# Editing a nanobody against an Albimonas PA14 domain-containing protein

The target was a PA14 domain-containing protein from Albimonas, possibly a single domain of it, and the binder was a 122-residue nanobody.

Target sequence: MRRQVAAALLALGAVWASGAWTEAAAEVLTRADPQPEGLKPGLEVRYVYPPDVRFLNQIDGLKGNAQLGEPLVGFDYPDTAPGQKALTSQAAEKVAAYIKGYIHFEKAGKWKVRLQSNDGVRLHIGGVNVYEHDGRHGCMTMGWKDEYEVPEPGWYELEATWFQRLSTSCLLMEWAGPGEDFDWTPNEAFGH

Starting nanobody: QVQLQESGGGLVQPGGSLTLSCAASGYDFDLYTTGWFRQAPGKENEGVAAISSSGKRTTYADSVKGRFTISRDNAKDTVYLRMNSLKPEDTAIYYCASWRGNRFTPGTYAYWGQGTQVTVSS

Here is the predicted structure of the unmutated complex.
């Protein structure tokens, strides 16, 4: 269970009647200000090709060396075949990516997000770390981390750091709007 | 073991209707896009319709828009293709497939069924 309801126990019936249970307020995503205009489809990506990445902290210091790649269409890269290049990079293995751009939420309210990744990934939206699955692993999800408040519809800044070491790779995103089931985050939701 | 099993094919006259079903097992169906594809003799496999993992989004080939309806029931791990106003050019083997992601084109690791024949002729 990803959310907890805090309970006040005591003084039996009287305390219970006056002690409203308060869930922790959902962390609020910061809407981009000013709102971007003239965005191109997809996400900007920059790559480095370090020889032995196993954890995200090993590439956090390499961002300044990263070179611009072809934009991503979104988070819509299922498992590669053997020899297939990772994302839009020039290599099938030993790839690290720094992804940036914007994500559009069409309505306000509490949203959930999750990624499927191979290997590790970290995602920030609107200044908040909304998903992280570090280390080496196959194409899988950790589920969602929490609910996040989108105060207004519009574009929110998005940053992600991702790496892949050997064999195959993937990077996919799902979201769930207020009261909705998870579904794929549409590629049209992204801009840069 | 992953399985996709199509059913509901058959012979029908022009203007008739059929409903195809695709029963899925052995994987988390709710995490997959699922679609219908068809291959007529001597032609390439073409996309017919696809539906997102929750069913929120659908797409159709231009040639079937307004005549075919895709739907899914995640409680039954089944996807359906209701085909109305069938034409001889709809004659094909129909396959269902499941894959991850937004695209309405299967990737390398898509799961495929074995197909069901639909024949539209007088």
């Amino acid at each position: 269970m990803r959310r907890q309801v805090a309970a006040a126990l005591l003084a039996l019936g009287a305390v219970w009647a006056s002690g409203a249970w308060t869930e922790a307020a959902a962390e609020v995503l910061t809407r981009a200000d000013p709102q971007p205009e003239g965005l191109k489809p997809g996400l900007e990506v920059r790559y480095v090709y370090p020889p032995d990445v196993r954890f995200l902290n090993q590439i956090d210091g390499l961002k300044g060396n990263a070179q611009l790649g072809e934009p991503l269409v979104g988070f819509d890269y299922p498992d590669t075949a053997p020899g297939q290049k990772a994302l839009t990079s020039q290599a099938a293995e030993k790839v690290a990516a720094y992804i940036k751009g914007y994500i559009h939420f069409e309505k306000a309210g509490k949203w959930k997000v999750r990624l499927q990744s191979n290997d590790g990934v970290r995602l920030h939206i609107g200044g908040v770390n909304v998903y992280e699955h570090d280390g080496r692993h196959g194409c899988m999800t950790m589920g969602w981390k929490d609910e996040y408040e989108v105060p207004e519809p519009g574009w929110y800044e998005l940053e992600a750091t991702w790496f892949q070491r050997l064999s195959t790779s993937c990077l996919l995103m799902e979201w769930a709007g207020p009261g909705e089931d998870f579904d794929w985050t549409p590629n049209e939701a992204f801009g840069h | 073991q992953v399985q996709l099993q199509e059913s509901g094919g058959g012979l029908v006259q022009p203007g008739g209707s059929l409903t195809l079903s695709c029963a899925a097992s052995g994987y988390d169906f709710d995490l997959y896009t699922t679609g219908w594809f068809r291959q007529a003799p001597g032609k390439e496999n073409e996309g017919v319709a696809a539906i997102s993992s929750s069913g929120k989004r659908t797409t159709y080939a231009d040639s079937v828009k307004g005549r075919f309806t895709i739907s899914r029931d995640n409680a039954k791990d089944t996807v359906y293709l209701r085909m109305n106003s069938l034409k001889p050019e709809d004659t094909a083997i129909y396959y269902c497939a499941s894959w991850r992601g937004n695209r309405f084109t299967p990737g390398t690791y898509a799961y495929w069924g074995q197909g069901t024949q639909v024949t539209v002729s007088s």

The site consisted mostly of acidic loops, around target D76 to Q84 and E180 to P186, beside strands carrying R114, Q116 and L172. Numbering runs sequentially along each chain, without an antibody scheme. All structures and binding effects here were computed, not measured. Each round edited the baseline, the best design up to that point.

## Round 1: T to R at position 33, S to V at 53, Y to W at 109

The variant came out behind in the prediction, without a reliable pose. In the baseline, T33 (CDR1) hydrogen-bonded to target W184, S53 (CDR2) hydrogen-bonded to target D183, and Y109 (CDR3) lay against target D79 to A81. Valine lacks serine's hydroxyl and the other replacements are larger, but their effects could not be separated.

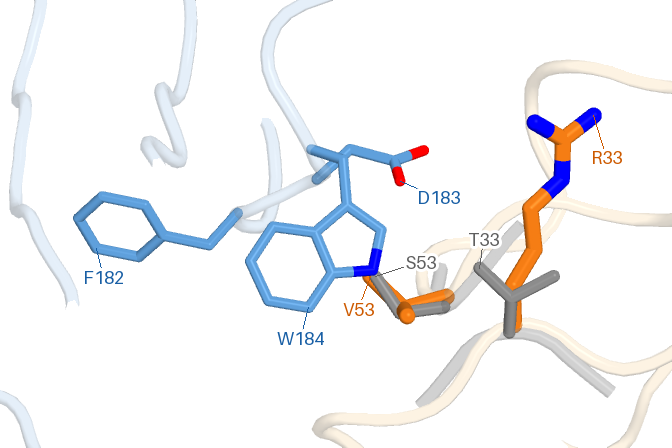
S to V at 53 and T to R at 33, with old side chains gray, new ones orange, and target F182, D183 and W184 blue. Dashes in these pictures mark polar contacts in a single prediction; a bond that most other predictions lack is treated as absent in the text.

## Round 2: S to K at position 52, N to V at 102, Y to Q at 109

These edits were predicted to diminish binding, and the binding mode became uncertain. S52 (CDR2) had hydrogen-bonded to target D183, while N102 (CDR3) had bonded to target D76 and T185 and rested on W184 and P186. Losing these compact polar groups, or the ring at 109, may have mattered.

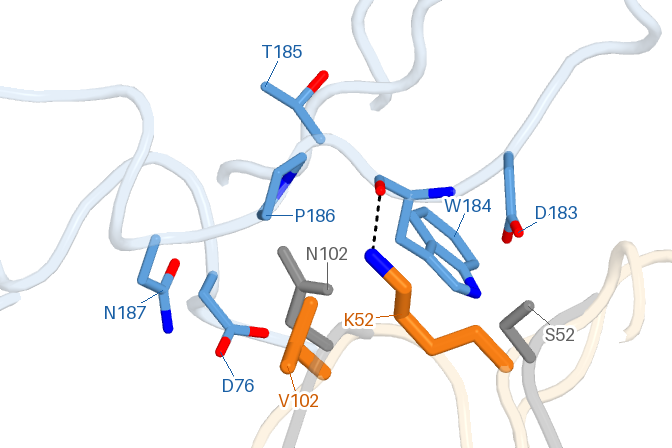
N to V at 102 and S to K at 52, with target D76 and D183 to N187.

## Round 3: L to F at position 31

Phenylalanine came out ahead in the prediction and entered the baseline. The CDR1 leucine had only grazed target R114, E174 and W184, whereas the ring packed against R114. Aromatic faces pair well with arginine, which plausibly outweighed N102's lost contact with target P186.

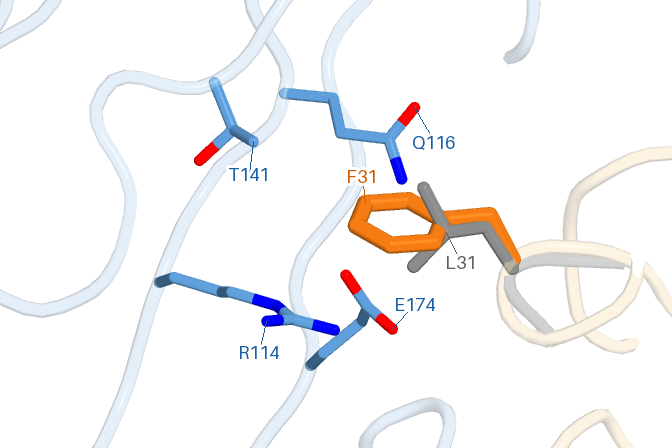
L to F at 31, with target R114, Q116, T141 and E174.

## Round 4: G to V at position 101, R to H at 103, Y to D at 109

This CDR3 combination fell far behind in the prediction and could not be placed reliably. R103 had formed a salt bridge with target D76, which the shorter, mostly neutral histidine would struggle to keep. Valine added bulk near target W184, and aspartate put negative charge near target D79. Any of these could have contributed.

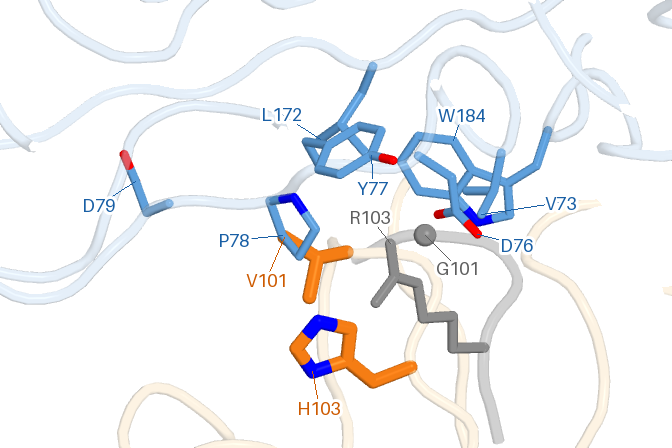
R to H at 103 and G to V at 101, laid onto the earlier pose, with target D76 to D79, L172 and W184.

## Round 5: T to P at position 108

Proline was predicted to diminish binding. Neither residue at this CDR3 position touched the target consistently, and N102 even gained a hydrogen bond to target N187, so the contacts did not explain the result.

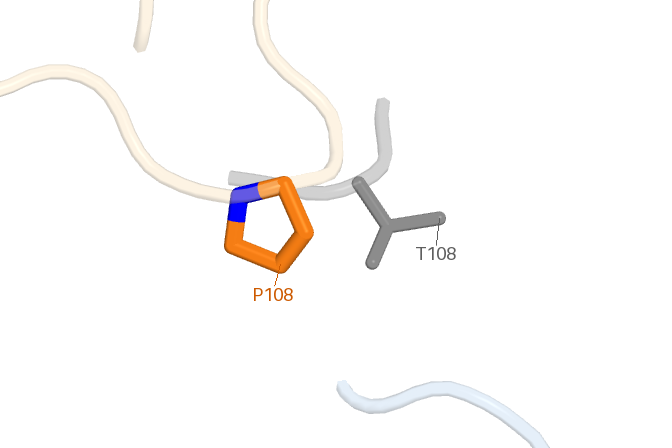
T to P at 108, with no target residue near enough to draw.

## Round 6: S to Y at position 52, G to V at 101, R to S at 103

Predicted binding dropped sharply, and no dependable pose emerged. Serine could not reproduce R103's salt bridge to target D76, and tyrosine put a large ring where S52 had bonded to target D183. As in round 4, positions 101 and 103 changed together, leaving their roles unresolved.

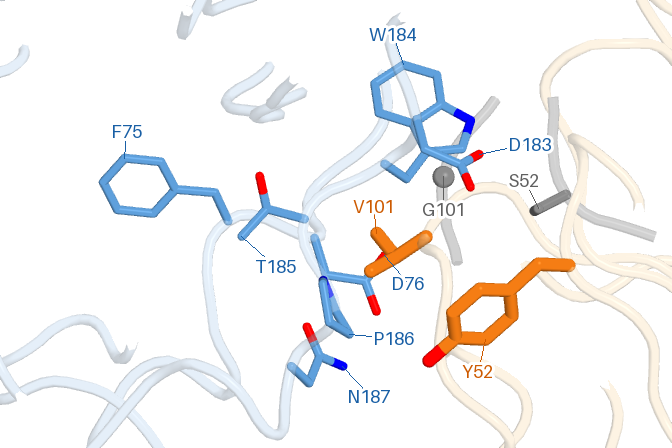
G to V at 101 and S to Y at 52, with target F75, D76 and D183 to N187.

## Round 7: F to L at position 31, T to N at 33, R to S at 57

The design came out far behind in the prediction, with its placement in doubt. The edits removed the ring lying on target R114, altered the hydrogen-bond partner of target W184, and took away CDR2's R57, which had touched target P186 and paired with E188. Only the change at 31 had separate evidence, from round 3.

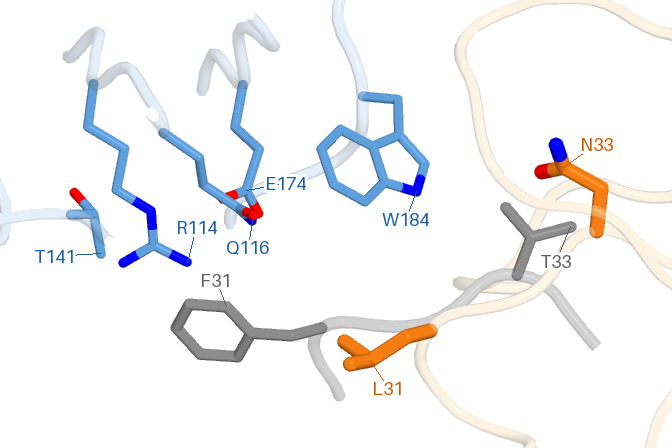
F to L at 31 and T to N at 33, with target R114, Q116, T141, E174 and W184.

## Round 8: S to A at position 54, T to V at 105, Y to E at 109

Together these were predicted to boost binding greatly, and all were carried forward. A54 lost serine's side-chain bond to target D183 but kept the backbone bond and packing, and the backbones of binder G55 and K56 now bonded to D183 too. The CDR2 turn seemed to cradle that carboxylate more fully.

In CDR3, V105 packed on target P78, a hydrophobic match where threonine had made no lasting contact. E109 traded tyrosine's packing for a backbone-to-backbone hydrogen bond with target D79, while N102 lost its packing on target W184. No single edit could be credited.

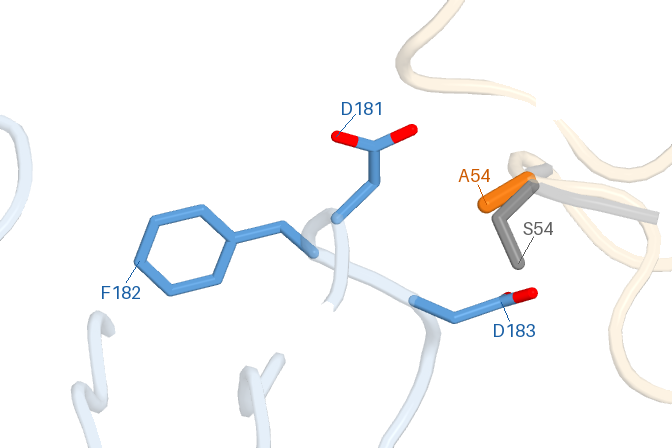
S to A at 54, with target D181, F182 and D183.

## Round 9: F to I at position 104

The prediction was essentially unchanged, so the baseline stayed. Neither side chain at this CDR3 position engaged the target steadily. Elsewhere, T108 gained packing on target D79, and R103's backbone lost a bond to target D76.

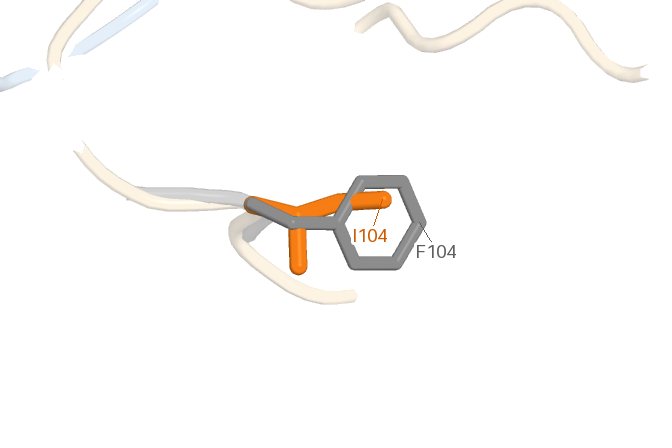
F to I at 104, with no target residue within drawing range.

## Round 10: T to P at position 108

On the updated baseline, proline again came out behind in the prediction. T108 had packed on target P78, whereas proline touched A81. V105 also left target P78 and R103 stopped packing on target D76, although N102 regained W184. Proline's rigid backbone may have reshaped CDR3.

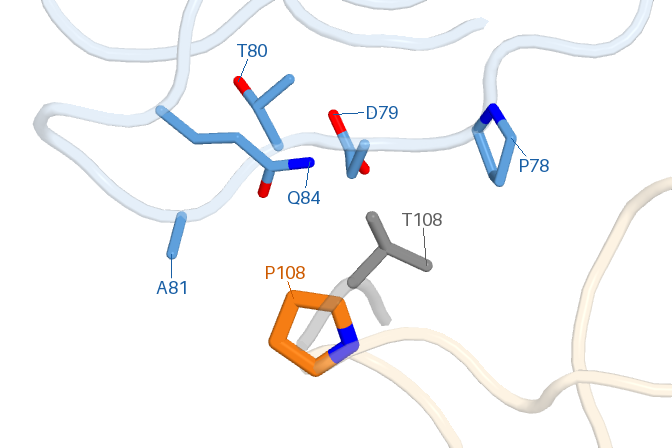
T to P at 108, with target P78 to A81 and Q84.

## Round 11: T to S at position 34, P to D at 106, T to P at 108

This set finished about level in the prediction and was not kept. Position 34 (CDR1) had no steady target contact either way, and D106 lost proline's faint touch on target Q84. P108 again moved from target P78 to A81, and E109 packed near the like-charged target D79. The accompanying edits may have offset the cost of P108, though the contacts did not show how.

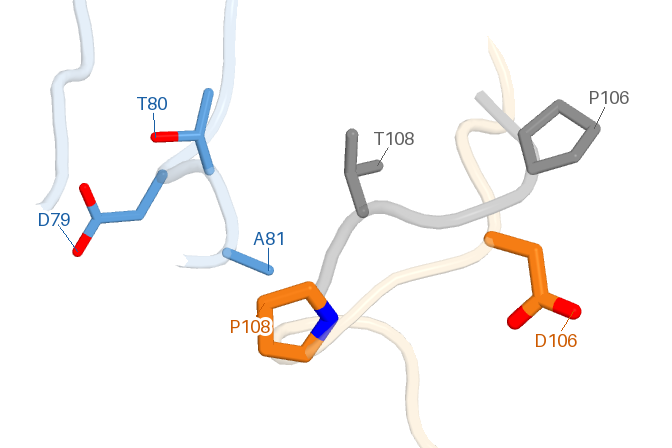
T to P at 108 and P to D at 106, with the old binder laid onto the new pose beside target D79, T80 and A81.

## Round 12: F to H at position 31, S to R at 53, R to W at 100

The trio was predicted to diminish binding. H31 gave up packing on target R114 and T141 for a backbone bond to W184. R53 formed a salt bridge with target E174 but approached the positive R114. In CDR3, W100 packed broadly yet lost arginine's hydrogen bonds to target Q116 and C139.

Binder T33 also lost its bond to target W184, and G55 and K56 lost theirs to D183. The new contacts apparently did not repay these losses.

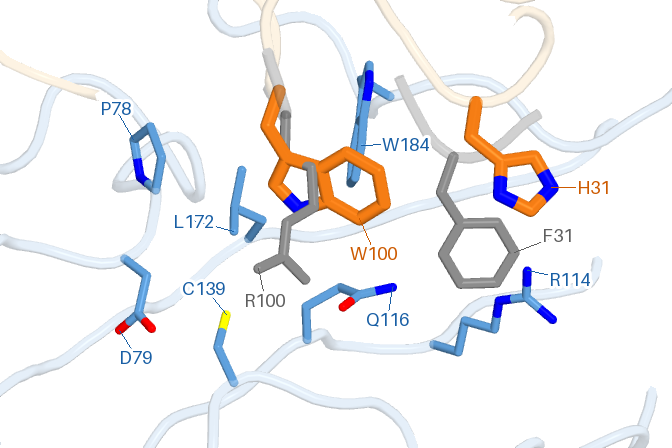
R to W at 100 and F to H at 31, with target P78, R114, Q116, C139, L172 and W184.

## Round 13: G to E at position 107

Glutamate came out far behind in the prediction. The glycine backbone had hydrogen-bonded to target Q84, but E107 made no lasting contact. Despite new bonds from binder G101 and T108, R103 loosened its hold on target D76 and R57 left target P186. This CDR3 bend may need glycine's flexibility, and added negative charge may suit the acidic loop poorly.

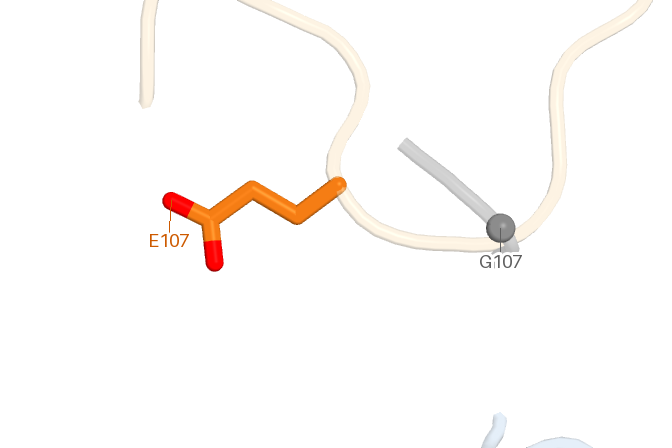
G to E at 107, with the old binder laid onto the new pose and no target residue close enough to draw.

## Round 14: S to N at position 52

The edit was predicted to diminish binding. Asparagine still hydrogen-bonded to target D183, and R57 gained a salt bridge there. However, S53's backbone lost D183, T33 lost its bond to target W184, and F31 stopped packing on target R114. Even modest extra bulk seemed to displace the neighbors.

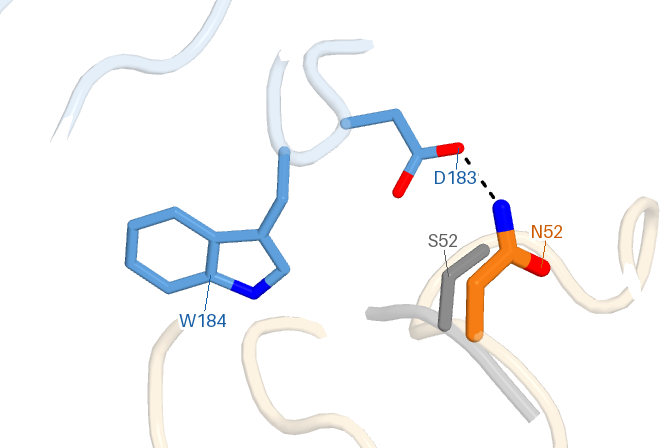
S to N at 52, with target D183 and W184.

## Round 15: S to Y at position 52

Tyrosine came out behind in the prediction. It only brushed target D183, and binder G55 and K56 lost their backbone bonds to that residue, although R57 gained a salt bridge to it. As with asparagine, the side chain was probably too large for the turn.

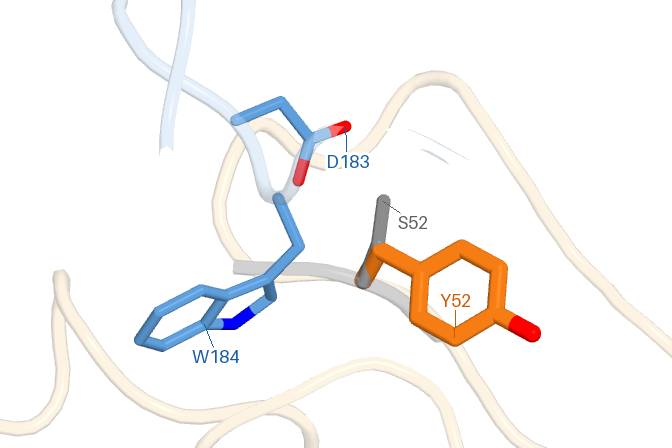
S to Y at 52, with target D183 and W184.

## The best design

The round 8 design was best overall, far ahead of the start in the prediction and with a confidently modelled interface. It carried L to F at position 31, S to A at 54, T to V at 105 and Y to E at 109.

Final nanobody: QVQLQESGGGLVQPGGSLTLSCAASGYDFDFYTTGWFRQAPGKENEGVAAISSAGKRTTYADSVKGRFTISRDNAKDTVYLRMNSLKPEDTAIYYCASWRGNRFVPGTEAYWGQGTQVTVSS

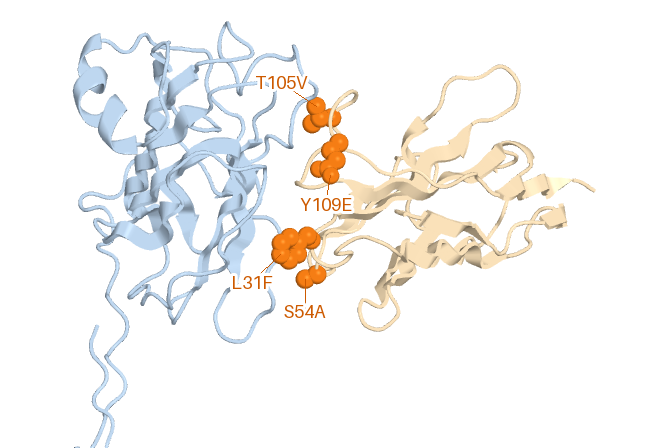
The whole final complex, with the target pale blue, the binder pale orange, and side chains that differ from the start as orange spheres.

## What this target wants

The predictions favored a compact CDR2 turn, binder positions 52 to 56, offering hydroxyls and backbone hydrogen bonds to target D183, with serine at 52. In CDR1, they favored an aromatic ring at 31 against target R114, alongside T33 bonding to target W184.

In CDR3, the favored design kept R100 reaching target Q116 and C139, N102 and R103 holding target D76, and glycine at 107 bonding to target Q84. V105 and T108 covered target P78, and the backbone at 109 met target D79. A54, V105 and E109 were supported only as a set, and positions 33 and 100 to 103 were never tested singly.

The predictions argued against larger residues at 52, glutamate at 107 and proline alone at 108. A new salt bridge was not enough when the backbone bonds around target D183 were disturbed.